Engineer: The target is a RelE/ParE family toxin of a type II toxin-antitoxin system from Pseudomonadota: MELKWTSKALSDLARLYDFLVLASKPAAARTVQSLTQAPVILLTHPRMGEQLFQFEPREVRRIFTGEYEIRYELTGQTIYVLRLWYTRENR

The starting antibody Fv, numbered sequentially along each chain, is: VH: QVQLVQSGAEVKKPGSSVKVSCKASGGTFSFAATHWVRQAPGQGLEWMGGIFPFLDRIDYNQRFKGRVTITADESTSTAYMELSSLRSEDTAVYYCARGGDIYAPTDVFHYWGQGTLVTVSS VL: DIVMTQTPLSLSVTPGQPASISCRSSQSLVNIFGNTSLHWYLQKPGQSPQLLIYFDSIRASGVPDRFSGSGSGTDFTLKISRVEAEDVGVYYCMQTLQLPPTFGQGTKLEIK

Backbone model:
């Protein structure tokens, strides 16, 4: 089981970092660390996230960490982190 | 699959500098951090620092106190580590290592370069 | 810095016999997400290190199932159920919970 990030997910991460660093560089760094570590649990519990059935036949799910949503896809032996959002932003 | 190819071995005099390159191939975009780890002869592994080019972030091991400069060139998928004010104790094999697609300073090192021997002697 | 201590530093094993390598950290490696930031590498003679086990118990791609990892916050064990000649080398544990990442001093595995 592997964990990979899409270029869209990396772009989301960079966008969230850029927003947070305006307020506090240490807080932005801690948040990025949290967001990169949170999906690791999916390597042992790939289906713990809520399934998003509008994406069928793709198996797309989401988990939450703090005030952030992480959307991922399970494909064979790979978990792709698709998107990240702050939970109070429009999507 | 990611491959990391490093520049060749170097022999240096005390007080000089060395710059080691690490070229990544494979994958469409290299957003993963590049880490530098050294191993003195007969010794264990020591992390020197890492660069995450996508976030323009660089972390250094404080033990090297400004003697290490890590850079990257995304257009060539190449990372560089420069160690200045060389001492005989800096004789070691220098490895680049790359995490998965996204892990920065707390990353797991999934891929390793072949190593670059730097010998510092008078 | 988090100190990583390995035991034994050297291990000589008859082929086909089990081997066990311990690693202890100076503080818990469990992060707030419940992940254990402890990884194992093997450096075969004359080669670069290669990832063996990550996050305590997850085998890297291509690693045989005779390798397993387990642990409890500060005490970690790498087990080889049946040692083979290709398993010779130096085993390192590494923590990535805090900067700087730190390695254990290594355990050299040899065949009797």
């Amino acid at each position: 089981m592997e964990l990979k990030w899409t270029s869209k997910a990396l772009s989301d991460l960079a966008r969230l970092y850029d927003f947070l660093v305006l307020a506090s560089k240490p807080a932005a760094a801690r948040t990025v660390q949290s967001l990169t570590q949170a999906p690791v649990i999916l390597l042992t519990h790939p289906r713990m996230g809520e399934q998003l059935f509008q994406f069928e036949p793709r198996e797309v799910r989401r988990i939450f960490t703090g005030e952030y949503e992480i959307r991922y896809e399970l494909t064979g032996q790979t978990i792709y982190v698709l998107r990240l959002w702050y939970t109070r932003e429009n999507r | 699959q990611v491959q990391l190819v490093q520049s060749g071995a170097e022999v240096k005099k005390p007080g000089s500098s060395v710059k080691v390159s690490c070229k990544a191939s494979g994958g469409t975009f290299s957003f993963a951090a590049t880490h530098w780890v050294r191993q003195a002869p007969g010794q264990g592994l020591e992390w020197m620092g890492g660069i995450f080019p996508f976030l323009d972030r660089i972390d250094y091991n404080q033990r090297f106190k400004g003697r290490v400069t890590i850079t990257a060139d995304e257009s060539t998928s190449t990372a560089y580590m420069e160690l200045s004010s060389l001492r005989s104790e800096d004789t070691a094999v220098y490895y680049c290592a790359r995490g998965g697609d996204i892990y920065a300073p707390t990353d797991v090192f999934h891929y390793w370069g072949q190593g670059t021997l730097v010998t510092v002697s008078s | 810095d988090i100190v990583m201590t390995q035991t034994p530093l050297s291990l000589s094993v008859t082929p086909g016999q089990p081997a066990s390598i311990s690693c202890r950290s100076s503080q818990s490696l469990v992060n707030i997400f419940g992940n254990t930031s402890l990884h194992w590498y093997l450096q075969k003679p004359g080669q670069s290190p290669q990832l063996l086990i990550y996050f305590d118990s997850i085998r890297a791609s291509g690693v045989p199932d005779r390798f397993s990892g387990s642990g409890s916050g500060t005490d970690f064990t790498l087990k080889i159920s049946r040692v083979e000649a290709e398993d010779v080398g130096v085993y390192y544990c590494m923590q990535t919970l805090q900067l700087p990442p730190t390695f254990g001093q290594g355990t050299k595995l040899e065949i009797k």

Analyst: All structures and outcomes here are predictions, not measurements.

Engineer: What does H:Phe54 to Gly, in the heavy chain's CDR-H2, do?

Analyst: Predicted binding is weaker, so the start remains the working design. The ring rests on the target's helical Ala14. The variant cannot be placed reliably, but glycine probably leaves that nonpolar patch uncovered.

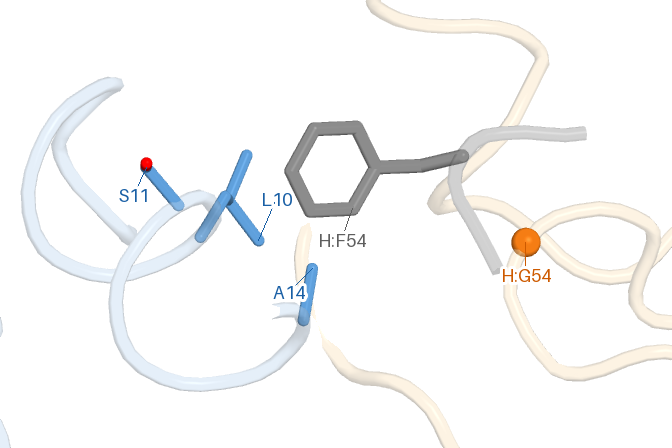
H:Phe54 to Gly (old side chain gray, new orange), with target Leu10, Ser11 and Ala14 in blue. Dashes in these pictures mark polar contacts in a single prediction; the discussion ignores those that don't recur across predictions.

Engineer: How about H:Phe54 to Asn and H:Leu55 to Val, with L:Tyr54 to Arg in the light chain's framework?

Analyst: They come out behind in the prediction. Originally, H:Phe54 meets target Ala14, H:Leu55 meets Tyr17 and Val32, and L:Tyr54 lies against Leu43 while hydrogen-bonding to Met1's backbone. The new geometry is uncertain, and no single mutation can be blamed.

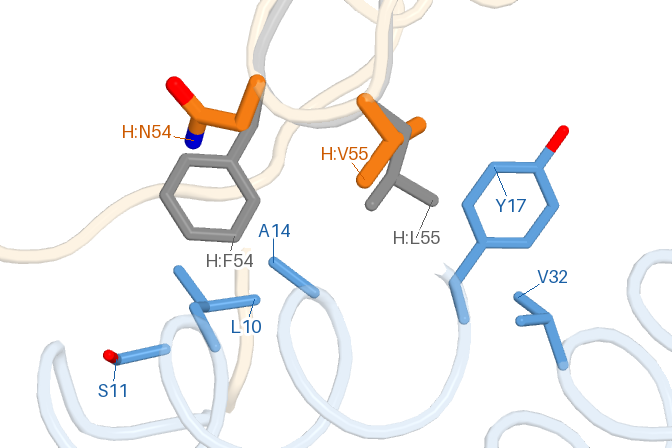
H:Leu55 to Val and H:Phe54 to Asn, overlaid on the earlier pose near target Ala14, Tyr17 and Val32.

Engineer: And H:Leu55 to Asp with L:Ser61 to Asp?

Analyst: The pair underperforms in silico, with no dependable pose. The serine only grazes target Glu2, while the leucine covers Tyr17 and Val32. Carboxylates may suit neither an acidic neighbor nor a hydrophobic patch.

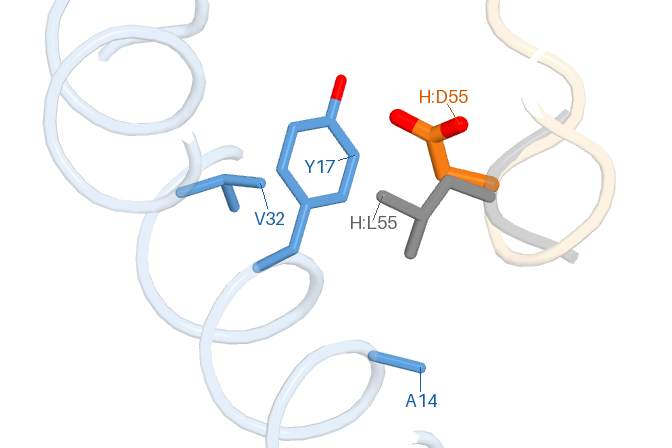
H:Leu55 to Asp, overlaid on the earlier pose near target Ala14, Tyr17 and Val32.

Engineer: What about L:Asn35 to Arg, in CDR-L1?

Analyst: It is predicted to bind more weakly. Asparagine sits against target Val40, where a long, charged arginine may not fit, though its placement is unresolved.

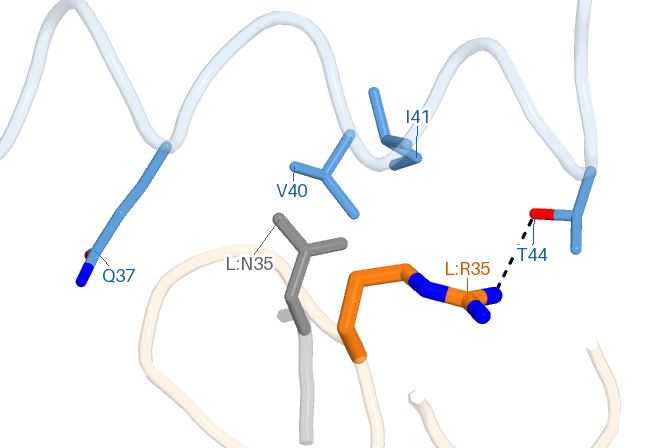
L:Asn35 to Arg, with target Gln37, Val40, Ile41 and Thr44.

Engineer: Suppose a trial combines H:Tyr103 to Arg, L:Tyr54 to Phe and L:Leu97 to Ile?

Analyst: Predicted binding is weaker, and the new contacts are unclear. H:Tyr103 originally leans on target Leu3, while L:Leu97 has no consistent partner. Losing the H:Tyr103 ring could matter, as could losing the L:Tyr54 hydroxyl, the likely link to target Met1.

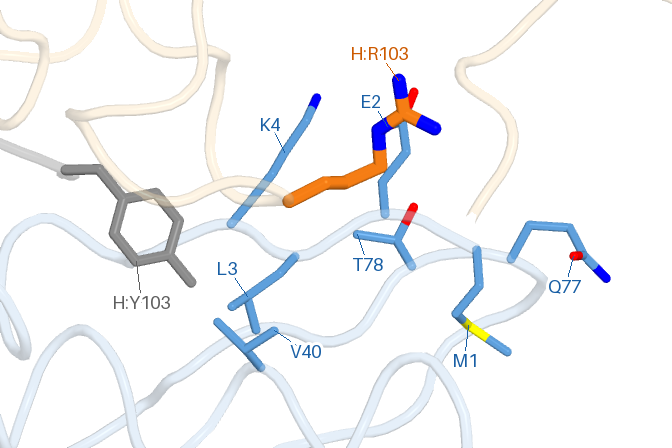
H:Tyr103 to Arg, overlaid on the earlier pose near target Glu2, Leu3 and Lys4.

Engineer: What comes of H:Thr106 to Phe, L:Tyr54 to Gln and L:Ile58 to Val?

Analyst: This variant is predicted to bind more tightly and becomes the working design. In CDR-H3, phenylalanine reaches target Gln33, where threonine had no stable contact. L:Gln54 only brushes Met1 and Leu43, L:Val58 keeps Leu43 but loses Thr44, and L:Ser61 gains a hydrogen bond to Glu2. The added packing may outweigh the losses, but its effect is not isolated.

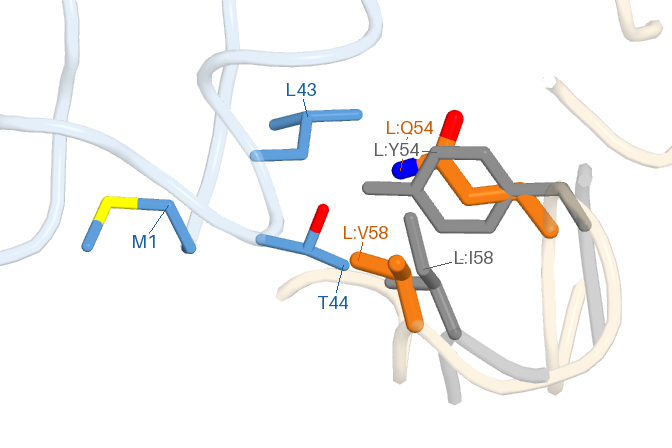
L:Ile58 to Val and L:Tyr54 to Gln, with target Met1, Leu43 and Thr44.

Engineer: From there, what about H:Phe31 to Tyr, L:Asn35 to Glu and L:Phe55 to Thr?

Analyst: They fall far behind in the prediction, without a trustworthy pose. H:Phe31 had covered target Leu10 and Ala14, L:Asn35 Val40, and L:Phe55 Val40 and Leu43. More polar replacements plausibly suit these nonpolar surfaces poorly.

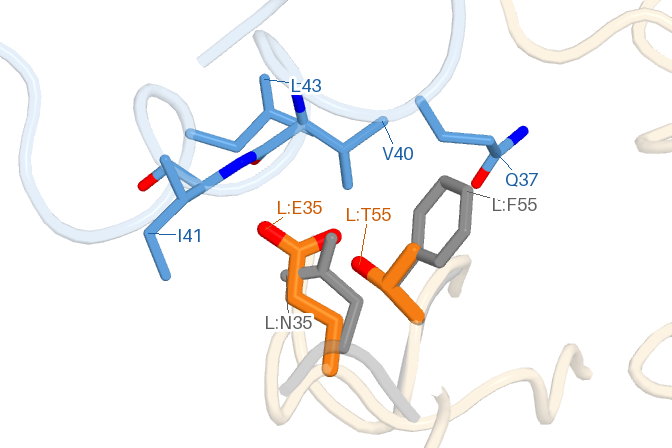
L:Asn35 to Glu and L:Phe55 to Thr, overlaid on the earlier pose near target Gln37, Val40, Ile41 and Leu43.

Engineer: And H:Asp56 to Tyr with H:Asp101 to Asn?

Analyst: That underperforms in silico. H:Asp56 forms a salt bridge with target Lys25, whereas H:Asp101 only skims Lys4, Trp5 and Leu10. Tyrosine cannot keep that charge pair, a possible cause, although the variant's arrangement is uncertain.

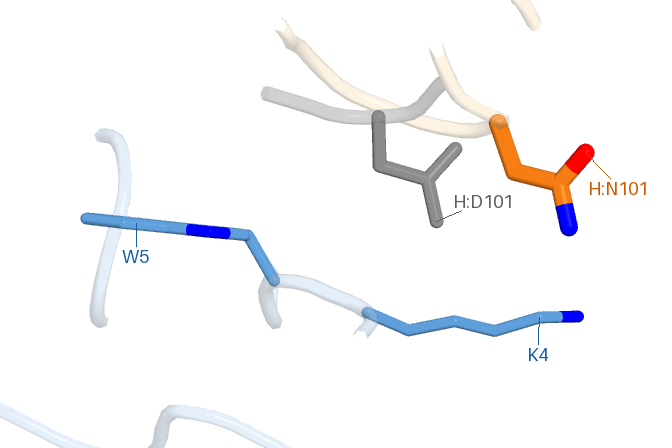
H:Asp101 to Asn, overlaid on the earlier pose near target Lys4 and Trp5.

Engineer: How do H:Arg57 to Thr and L:Gln54 to Tyr fare?

Analyst: They come out ahead in the prediction, and both are kept. Threonine lightly touches target Ala29, where arginine had no regular partner, and the restored tyrosine just grazes Leu43. The benefit may lie elsewhere: H:Ile102 trades packing against Trp5 for a backbone-to-backbone hydrogen bond with that strand residue, while H:Leu55 gains packing against Gln33, and H:Asp56 against Lys25.

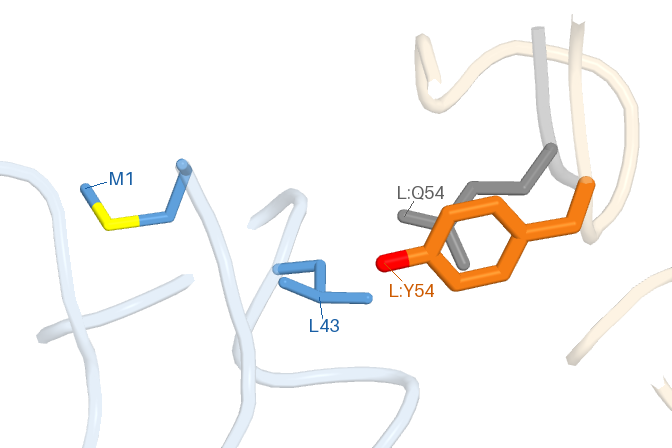
L:Gln54 to Tyr, with target Met1 and Leu43.

Engineer: What does H:Phe31 to Tyr, in CDR-H1, do alone?

Analyst: Predicted binding is weaker. Either ring meets target Leu10, so the hydroxyl may shift the wider fit. H:Ile102 regains Trp5 packing, but H:Ala104 loses Trp5, H:Pro105 loses Val40 and L:Val58 loses Leu43.

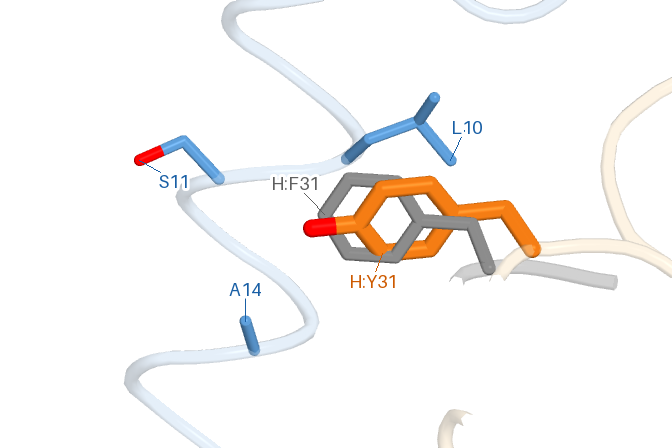
H:Phe31 to Tyr, with target Leu10, Ser11 and Ala14.

Engineer: And H:Pro105 to Val?

Analyst: It is predicted to bind more weakly. Proline nestles against target Gln37 and Val40, while valine makes no lasting contact, although L:Tyr54 recovers its hydrogen bond to Met1. Proline's rigid ring probably shapes CDR-H3 to this helix.

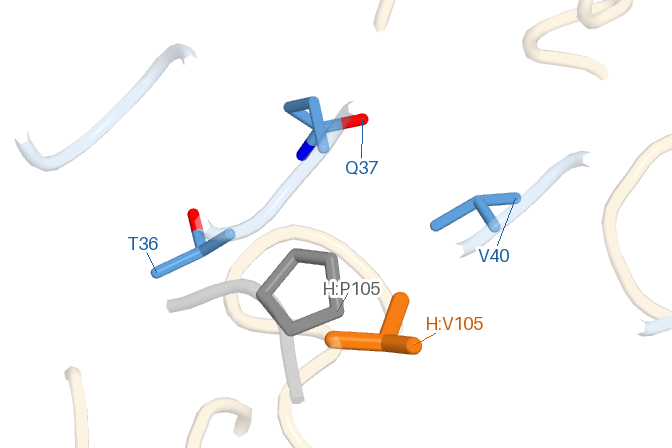
H:Pro105 to Val, with target Thr36, Gln37 and Val40.

Engineer: What about H:Phe54 to Leu with H:Tyr103 to Gly?

Analyst: The pair comes out behind in the prediction. Phenylalanine spans target Leu13, Ala14 and Val32, but the smaller leucine holds only Leu13. Glycine gives up the Lys4 contact and may loosen the loop: H:Ile102 reverts from hydrogen bonding to packing at Trp5, and H:Ala104 loses that residue.

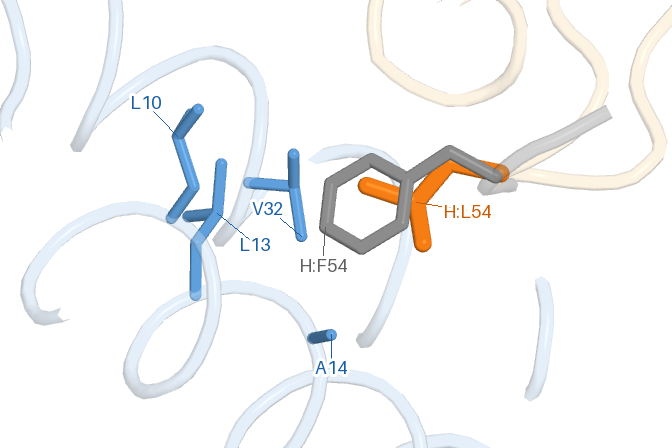
H:Phe54 to Leu, with target Leu10, Leu13, Ala14 and Val32.

Engineer: How does H:Phe52 to Ile, in CDR-H2, fare?

Analyst: Predicted binding is much stronger, making this the working design. Phenylalanine has no persistent target contact, whereas isoleucine settles against Gln33. The compact, branched side chain may fit better beside the helix, though that contact hardly explains so large a gain.

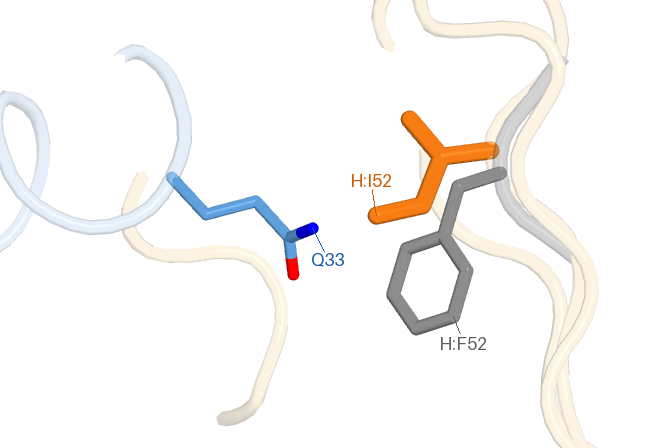
H:Phe52 to Ile, with target Gln33.

Engineer: And H:Asp101 to Gly, H:Pro105 to Ser and L:Phe55 to Val?

Analyst: They underperform greatly in silico. Glycine loses faint contacts with target Trp5 and Leu10. Serine and valine only skim the helix where proline and phenylalanine pressed against Gln37 and Val40, suggesting lost shape complementarity. H:Phe54 also slips from Leu13 and Val32 to Tyr17, and H:Phe31 loses Ala14, although H:Ile102 gains packing.

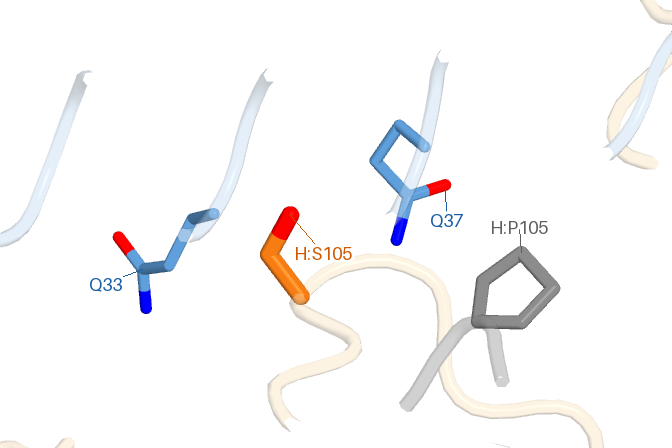
H:Pro105 to Ser near target Gln33 and Gln37, with the old binder overlaid on the new pose.

Engineer: What happens with L:Phe33 to Asn and L:Phe55 to Met?

Analyst: Predicted binding is much weaker. The L:Phe33 ring lies across target Ser34, Gln37 and Ala38, which asparagine merely brushes. Methionine keeps Val40 but swaps Gln37 for Leu43. H:Ile52 also loses Gln33, and H:Asp107 its hydrogen bond to Gln37, so the rings may jointly brace this helix.

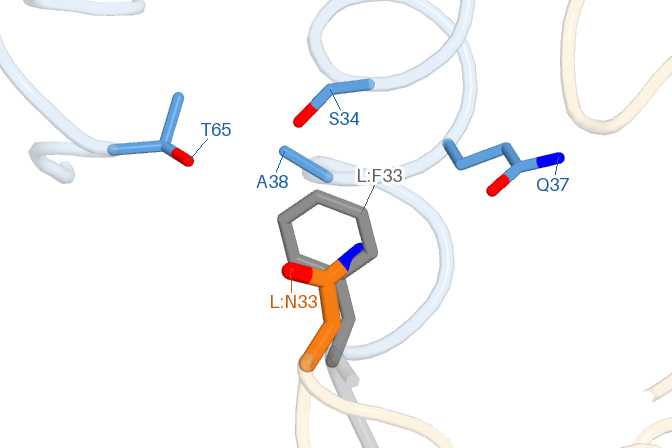
L:Phe33 to Asn, with target Ser34, Gln37, Ala38 and Thr65.

Engineer: How about H:Phe31 to Val, H:Phe54 to Met and L:Asn35 to Tyr?

Analyst: They come out far behind in the prediction. Valine loses target Leu10 and Ala14, and methionine replaces firm packing with glancing contacts at Tyr17 and Val32. Tyrosine lies against Gln37, Val40 and Ile41 but lacks asparagine's hydrogen bonds to the Gln37 and Ile41 backbone. Each loss may contribute.

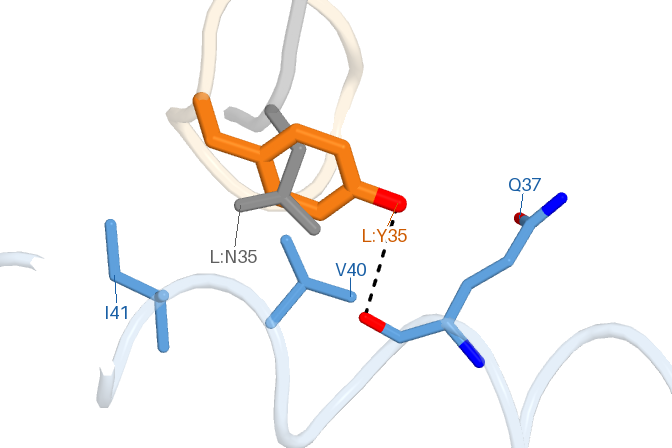
L:Asn35 to Tyr, with target Gln37, Val40 and Ile41.

Engineer: Which design leads overall?

Analyst: The one carrying H:Phe52 to Ile, H:Arg57 to Thr, H:Thr106 to Phe and L:Ile58 to Val. It has a confidently modelled interface and is predicted to bind far more tightly than the start: VH: QVQLVQSGAEVKKPGSSVKVSCKASGGTFSFAATHWVRQAPGQGLEWMGGIIPFLDTIDYNQRFKGRVTITADESTSTAYMELSSLRSEDTAVYYCARGGDIYAPFDVFHYWGQGTLVTVSS VL: DIVMTQTPLSLSVTPGQPASISCRSSQSLVNIFGNTSLHWYLQKPGQSPQLLIYFDSVRASGVPDRFSGSGSGTDFTLKISRVEAEDVGVYYCMQTLQLPPTFGQGTKLEIK

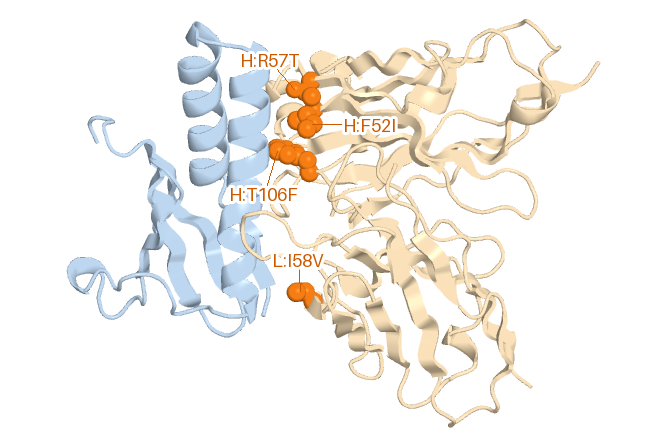
The final complex, target pale blue and binder pale orange, with side chains that differ from the start as orange spheres.

Engineer: What does this target want from a binder?

Analyst: The predictions favor hydrophobic cover on its helices: H:Phe31, H:Phe54 and H:Leu55 over target Leu10, Leu13, Ala14, Tyr17 and Val32, then H:Ile52, H:Pro105, H:Phe106, L:Phe33 and L:Phe55 along Gln33 to Val40. They also favor polar anchors, pairing H:Asp56 with Lys25, H:Asp107 with Gln37, L:Asn35 with the helix backbone, and the H:Ile102 backbone with Trp5.

They disfavor shrinking the contacting phenylalanines or making them polar, replacing the proline, and putting bulk or charge at L:Asn35, though much of that evidence comes from combined mutations. Rings are not preferred everywhere: beside target Gln33, H:Ile52 is predicted to serve far better than phenylalanine.